# Side-chain replacements in a minibinder for a MOSC domain-containing protein

The target is a MOSC domain-containing protein from a Verrucomicrobiota bacterium.

Target sequence: MSQELVGRVVSLHLHPAKPGTPSKPVDFVDVVAGKGIEGEPRYFGRISQATGQPGRRQISLIEREQIAAHAASLGLEIIPPGAVRANIETHGIDLIAWVGQQIEIGGAVLLLAEPRTPCEKMEAVCKGLRERMQNNRQGVMAQVVHSGRIRVNDPIKLVKAARPA

Starting binder sequence: GEEEILEAAREVMEEEEVKKRLRGMNYEERVLFLEKLLIKVIKKFIPDPDPEEHKREYIRGFAVMEAAVEEQ

Predicted structure:
Amino acid sequence: MSQELVGRVVSLHLHPAKPGTPSKPVDFVDVVAGKGIEGEPRYFGRISQATGQPGRRQISLIEREQIAAHAASLGLEIIPPGAVRANIETHGIDLIAWVGQQIEIGGAVLLLAEPRTPCEKMEAVCKGLRERMQNNRQGVMAQVVHSGRIRVNDPIKLVKAARPA
Amino acid sequence: GEEEILEAAREVMEEEEVKKRLRGMNYEERVLFLEKLLIKVIKKFIPDPDPEEHKREYIRGFAVMEAAVEEQ
Repeated sequence: MSQELVGRVVSLHLHPAKPGTPSKPVDFVDVVAGKGIEGEPRYFGRISQATGQPGRRQISLIEREQIAAHAASLGLEIIPPGAVRANIETHGIDLIAWVGQQIEIGGAVLLLAEPRTPCEKMEAVCKGLRERMQNNRQGVMAQVVHSGRIRVNDPIKLVKAARPA
Repeated sequence: GEEEILEAAREVMEEEEVKKRLRGMNYEERVLFLEKLLIKVIKKFIPDPDPEEHKREYIRGFAVMEAAVEEQ
């Protein structure tokens, strides 16, 4: 007997144009098929030189559950929204387990393309965080398949899991 | 194990101090407050949790807490 998992968007963030400053929280984003988030300075509209196709890394997502486990292991009360520099933070969905699948959020559809890898900026959040985020412990990168608007508190559904046989 | 964690999460949500705090919170404040509570609950049973090995406990723990809020 399957259980329906309904994830939700908890927070949305844009990277700053100026390196070294915090990500900006926003109430919604508009995502454009093949390009990413409008107004996001990273990856928007990027074309892969290896394939000539849109880059697979257009939007970053991470489960707040992963962030909570990292905070607990590091002795932190919390790692605040936006600190790990993902565009979309979620509850209730196992993003890593669904790499290769499509999800629907609001009017948008995303392909969960690959696990995200940590960068050195994670050490500014907490010493040791970058190492703990290795091996698929920093969420996923996605491509926009269908344009739409994503808002805080939007439900997240698996597109292929919702199709009847 | 998992069932002990979920029971502890349910018990925390029944505390009058927790209910009182939640009544004044918007969505974003509530999510962060519940996350802090869940971290404390899970740490009692799993001192060094791994987000892949123990992700189900976090996912289900958040779901239990959110369901309790919605039932209030």

All structures and binding outcomes here are predictions, with no experimental support.

## Trial 1: methionine in place of Ile59, glutamine in place of Ala67

Together, methionine in place of Ile59 and glutamine in place of Ala67 appear to improve predicted binding. On binder helix 4, Met59 keeps the target's Glu65 and Asp94 and trades Gly92 for Ile93, while position 67 has no lasting contact in either form. In the binder's loop, Glu52 gains a salt bridge to target Arg137 and Asp48 loses its polar contacts. Neither replacement can be credited alone, and both are carried forward.

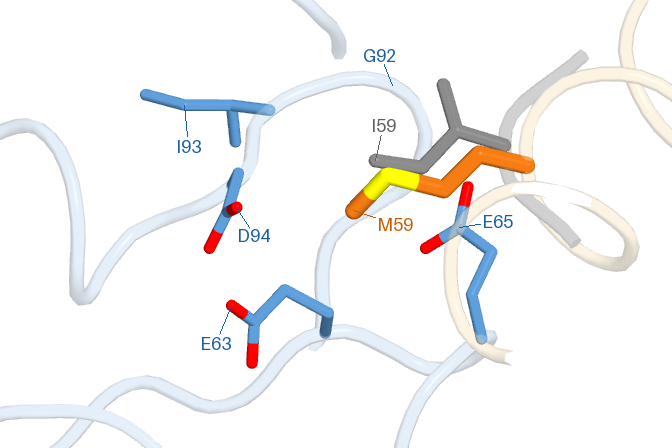
Methionine in place of Ile59 near target Glu65, Gly92, Ile93 and Asp94, with the old side chain gray, the new one orange and target residues blue. In every panel, a dashed line is a polar contact in that particular model; only those that persist from model to model count as bonds in the text.

## Trial 2: glycine in place of Lys55

Glycine in place of Lys55 greatly decreases the binder's predicted affinity. This helix 4 lysine forms salt bridges with the target's Glu63 and Asp94 and rests against Gln66. Glycine offers neither charge nor reach, which may explain why no reliable complex emerges. Lys55 stays.

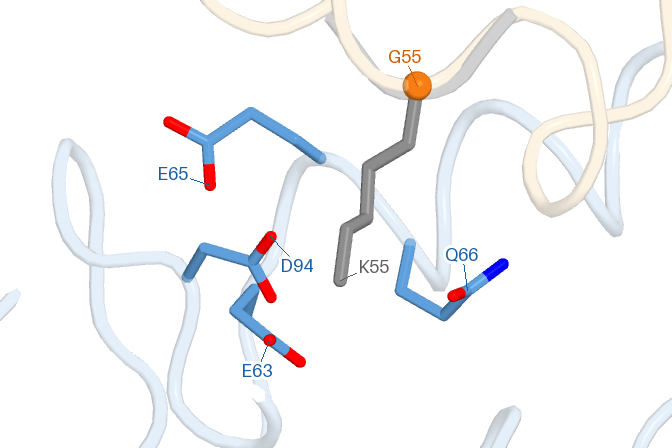
Glycine in place of Lys55, overlaid on the earlier pose near target Glu63, Gln66 and Asp94.

## Trial 3: serine in place of Tyr58

Serine in place of Tyr58 is predicted to make the binder stick more tightly. The helix 4 tyrosine lies on the target's Glu65, Ala68 and Ala69. Serine reaches only Glu65, but binder His54 now meets target Ala69 and Ala72. Tyrosine may fit this surface imperfectly, although the contacts do not settle the cause. Ser58 is carried forward.

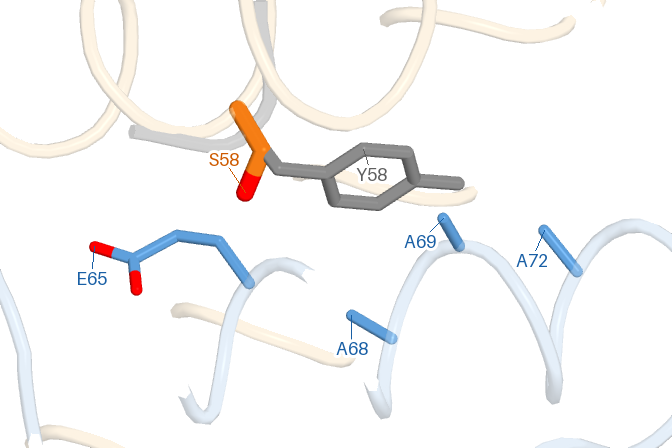
Serine in place of Tyr58 near target Glu65, Ala68, Ala69 and Ala72.

## Trial 4: serine in place of Phe62

In the predictions, serine in place of Phe62 severely compromises binding. The helix 4 ring sits against the target's His91, and a small polar side chain presumably cannot cover that surface. The variant finds no convincing binding position, and Phe62 stays.

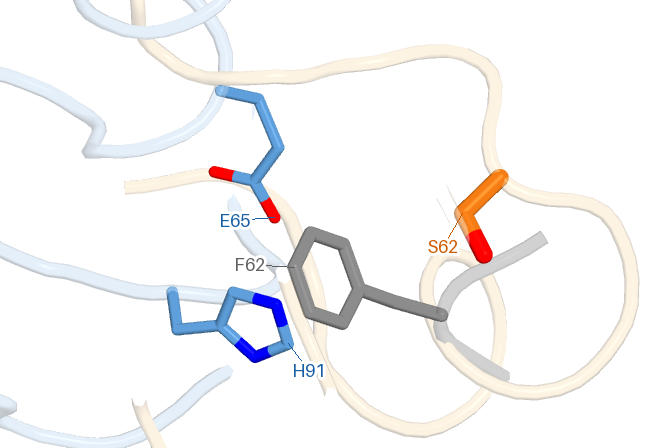
Serine in place of Phe62, overlaid on the earlier pose near target Glu65 and His91.

## Trial 5: histidine in place of Tyr27, alanine in place of Val31

With histidine in place of Tyr27 and alanine in place of Val31, the model probably binds far worse than the best design so far. On binder helix 3, Tyr27 covers the target's Arg8, Val10 and Asn153, and Val31 also touches Val10. Both replacements shrink this nonpolar cover, so either could explain the loss of a dependable complex. Neither is kept.

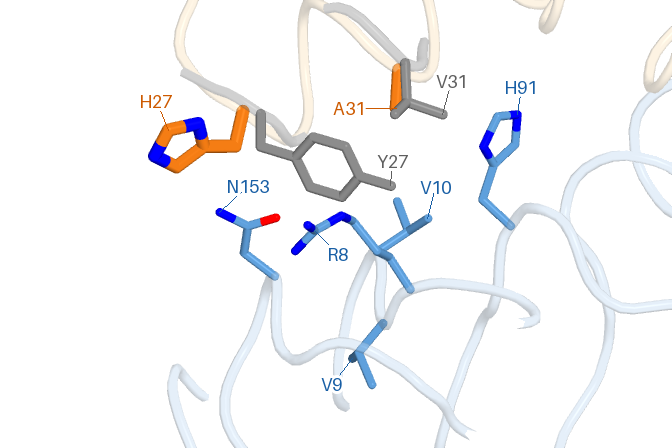
Histidine in place of Tyr27 and alanine in place of Val31, overlaid on the earlier pose near target Arg8, Val10 and Asn153.

## Trial 6: leucine in place of Lys55

Leucine in place of Lys55 appears to impair predicted binding severely. It has bulk and favors helices, but cannot pair with the target's Glu63 and Asp94. As with glycine, docking becomes uncertain, which points to the missing charge. Lys55 stays.

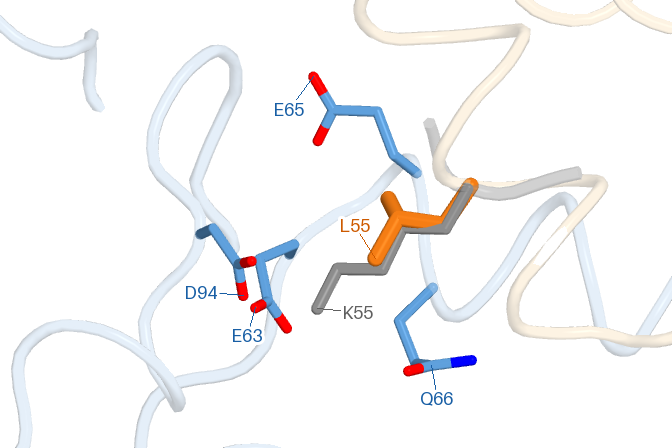
Leucine in place of Lys55, overlaid on the earlier pose near target Glu63, Glu65 and Asp94.

## Trial 7: lysine in place of Glu52

Lysine in place of Glu52 decreases predicted affinity. This loop position still touches the target's Arg137, but the salt bridge gives way to a meeting of positive charges, which probably repel. Glu52 stays.

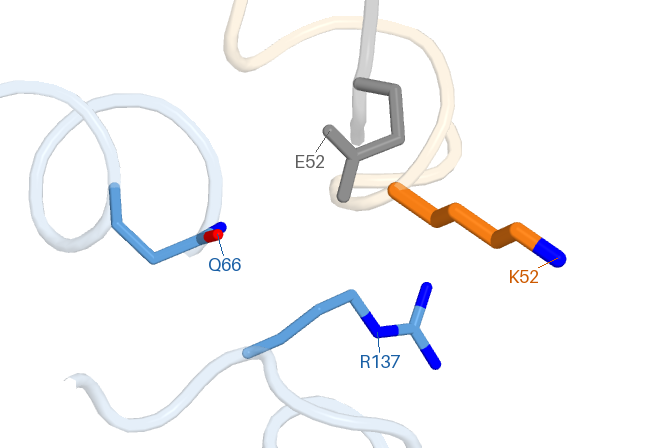
Lysine in place of Glu52 near target Gln66 and Arg137.

## Trial 8: lysine in place of Glu14

Lysine in place of Glu14 is expected to make the binder stick less tightly. Neither side chain at this helix 1 position keeps contact with the target, so the contacts leave the result unexplained. Glu14 stays.

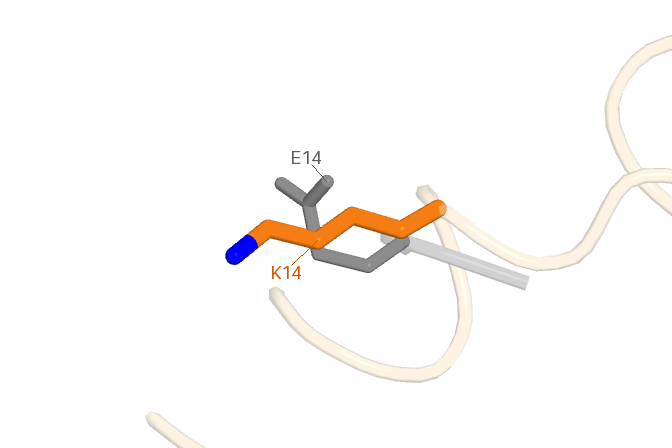
Lysine in place of Glu14, with no target residue close enough to draw.

## Trial 9: alanine in place of Lys36

As modelled, alanine in place of Lys36 badly compromises binding. The helix 3 lysine lies along the target's Glu77 and Ile78, where a long chain with a positive tip suits both neighbors. Alanine is probably too short for either, and the complex cannot be placed with confidence. Lys36 stays.

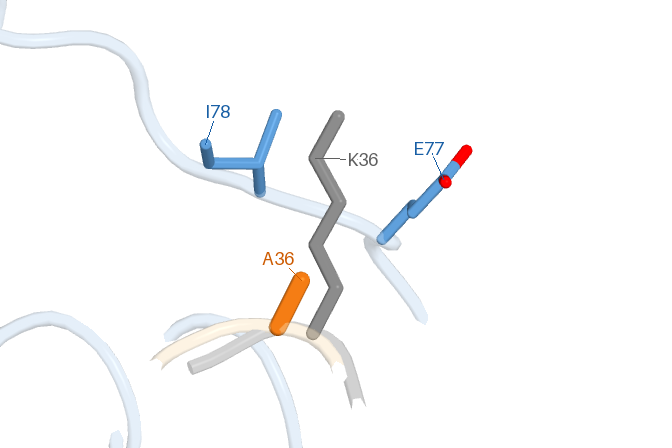
Alanine in place of Lys36, overlaid on the earlier pose near target Glu77 and Ile78.

## Trial 10: arginine in place of Lys55

With arginine in place of Lys55, the model probably binds worse than the best design so far. Arginine keeps both salt bridges, to the target's Glu63 and Asp94, and fares better than glycine or leucine. Its broader tip may fit less well, but the similar contacts give no clear reason. Lys55 stays.

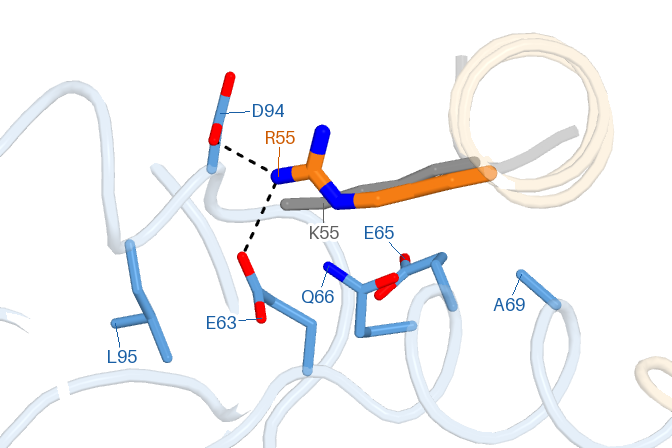
Arginine in place of Lys55 near target Glu63, Glu65, Gln66 and Asp94.

## Trial 11: phenylalanine in place of Ser58

Phenylalanine in place of Ser58 appears to improve predicted binding. Whereas serine touches only the target's Glu65, the ring spreads over Ala68, Ala69 and Ala72, taking over from binder His54. Binder Lys43 also forms a hydrogen bond to the backbone of target Ala72. Because tyrosine fares worse than both, this alanine patch seems to suit a ring only without the hydroxyl. Phe58 is carried forward.

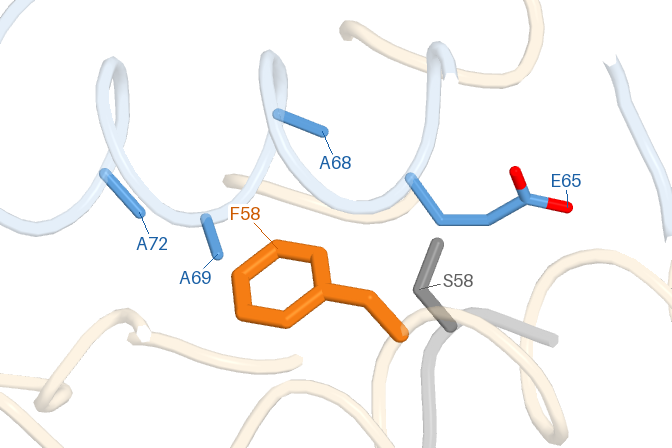
Phenylalanine in place of Ser58 near target Glu65, Ala68, Ala69 and Ala72.

## Trial 12: aspartate in place of Glu52, alanine in place of His54

Aspartate in place of Glu52 with alanine in place of His54 leaves predicted affinity about the same. Asp52 preserves the salt bridge to target Arg137, and Ala54 touches target Ala69, whereas His54 by now has no stable contact. Lost backbone hydrogen bonds at the binder's Pro49 and Pro51 may offset any gain. Neither replacement is kept.

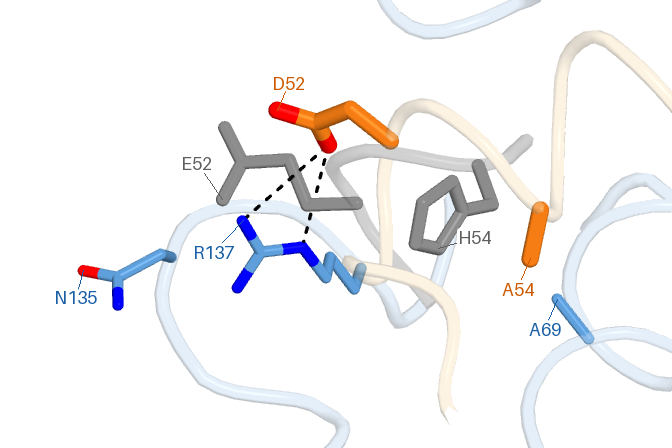
Aspartate in place of Glu52 and alanine in place of His54 near target Ala69, Asn135 and Arg137.

## Trial 13: serine in place of Phe62

Serine in place of Phe62, now alongside binder Phe58, is predicted to make the binder stick far less tightly. The ring at 62 spans the target's Glu65 and His91, and without it no trustworthy arrangement emerges. Phe58 apparently cannot compensate, and Phe62 stays.

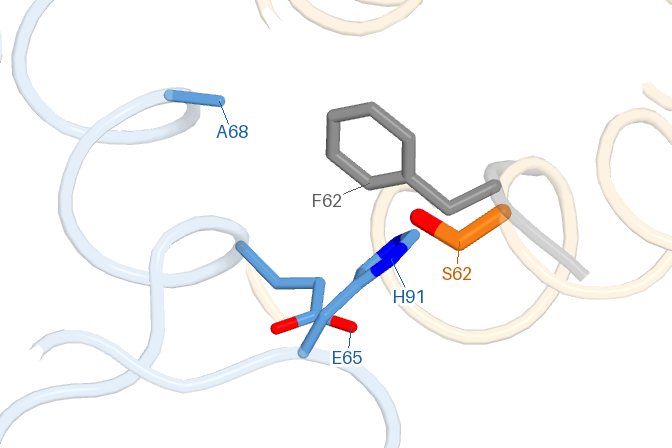
Serine in place of Phe62, overlaid on the earlier pose near target Glu65, Ala68 and His91.

## Trial 14: glutamine in place of Glu52

In the predictions, glutamine in place of Glu52 appears roughly neutral for binding. It still rests on the target's Arg137 but forms no salt bridge. The bridge thus seems dispensable, and the earlier cost of lysine more likely reflects repulsion. Glu52 stays.

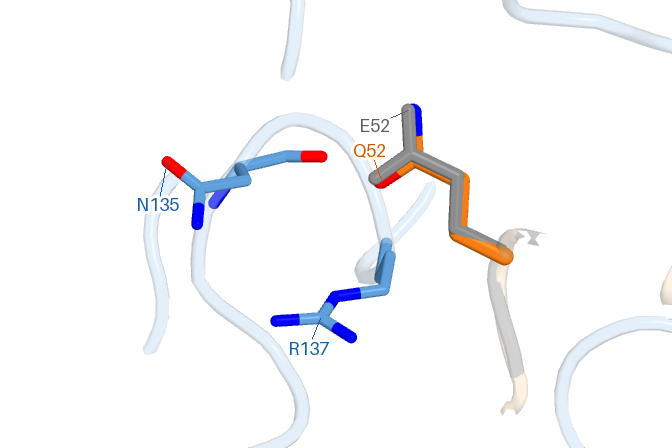
Glutamine in place of Glu52 near target Asn135 and Arg137.

## Trial 15: isoleucine in place of Glu35, tyrosine in place of Pro51

With isoleucine in place of Glu35 and tyrosine in place of Pro51, the model probably binds far worse than the best design so far. Glu35, on helix 3, forms a salt bridge with the target's Arg64, and the loop's Pro51 nestles against target Ala69, His70 and Ser73. Lost charge, added bulk or both could explain why no credible complex forms. Neither replacement is kept.

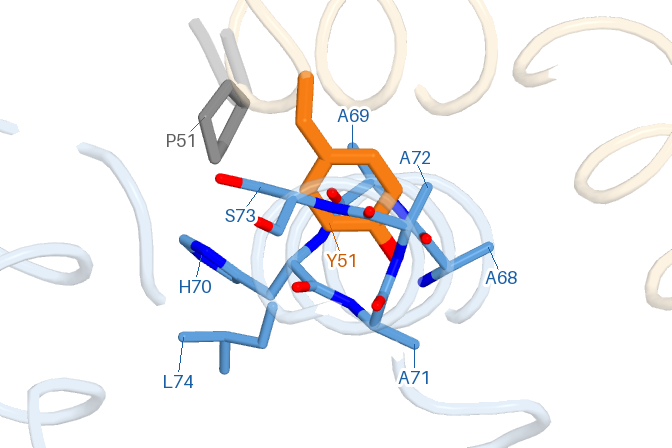
Tyrosine in place of Pro51, overlaid on the earlier pose near target Ala69, His70 and Ser73.

## Trial 16: asparagine in place of Glu35, glutamine in place of Lys36

Asparagine in place of Glu35 with glutamine in place of Lys36 appears to impair predicted binding severely. Neutral amides cannot reproduce the salt bridges to the target's Arg64 and Glu77, and the binder's placement becomes unreliable. Removing Lys36 alone is already very costly, so Glu35's share remains unknown. Neither replacement is kept.

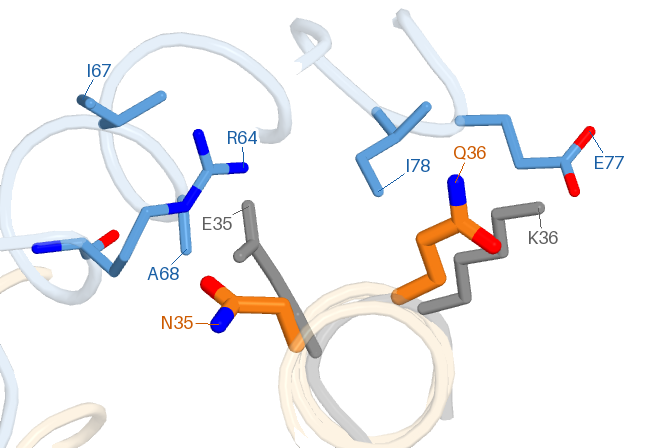
Asparagine in place of Glu35 and glutamine in place of Lys36, overlaid on the earlier pose near target Arg64, Glu77 and Ile78.

## Trial 17: methionine in place of Pro51

Methionine in place of Pro51 decreases predicted affinity. It keeps the target's Ala69 but shifts from His70 and Ser73 toward Glu65, losing the backbone hydrogen bond to Gln66. Binder Lys55 also loses its salt bridge to target Glu63. Compact, rigid proline may hold the loop in a better shape, and it stays.

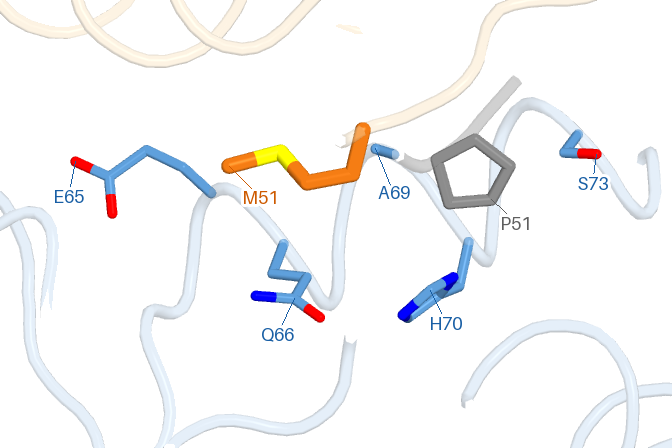
Methionine in place of Pro51 near target Glu65, Gln66, Ala69, His70 and Ser73.

## Trial 18: lysine in place of Tyr27

Lysine in place of Tyr27 is expected to make the binder stick far less tightly. It removes the ring covering the target's Val10 and Asn153 and brings a positive charge near Arg8. Either effect could account for the absence of a well-defined complex. Tyr27 stays.

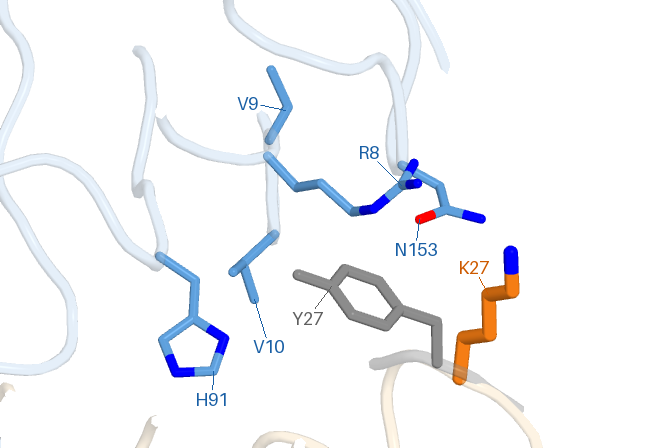
Lysine in place of Tyr27, overlaid on the earlier pose near target Arg8, Val10 and Asn153.

## Final design

The best design overall comes from trial 11. It differs from the start at Phe58, Met59 and Gln67, has a confidently modelled interface, and is predicted to bind far better.

Final binder sequence: GEEEILEAAREVMEEEEVKKRLRGMNYEERVLFLEKLLIKVIKKFIPDPDPEEHKREFMRGFAVMEQAVEEQ

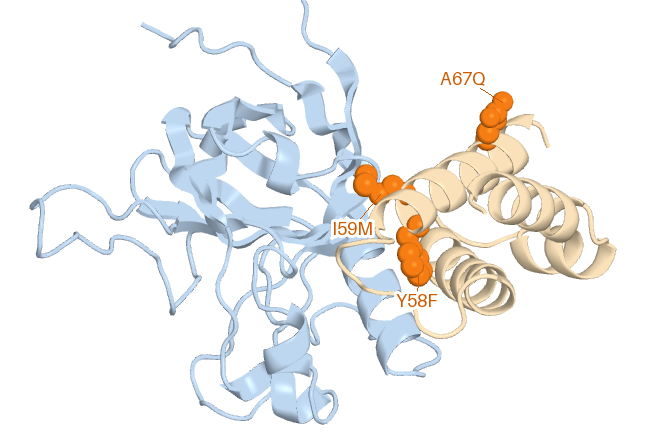
The final complex, with the target pale blue, the binder pale orange and side chains that differ from the start as orange spheres.

## What the predictions favor

The predictions favor an interface carried by binder helices 3 and 4 and the loop between them. It uses aromatic rings at three binder positions: Tyr27 over target Arg8, Val10 and Asn153, Phe58 over the alanine patch, and Phe62 against His91. It also calls for lysine at 36, beside target Glu77 and Ile78, and at 55, between target Glu63 and Asp94, where even arginine falls short.

In the loop, proline is preferred at 51, while 52 tolerates an acid or a neutral amide. The binder's Val31, Glu35, Met59 and Gln67 are reasonable to retain, though none is tested alone. The changes to avoid are losing the ring at 27 or 62, returning to tyrosine at 58, removing the charge at 36 or 55, and placing lysine at 14 or opposite the target's Arg137.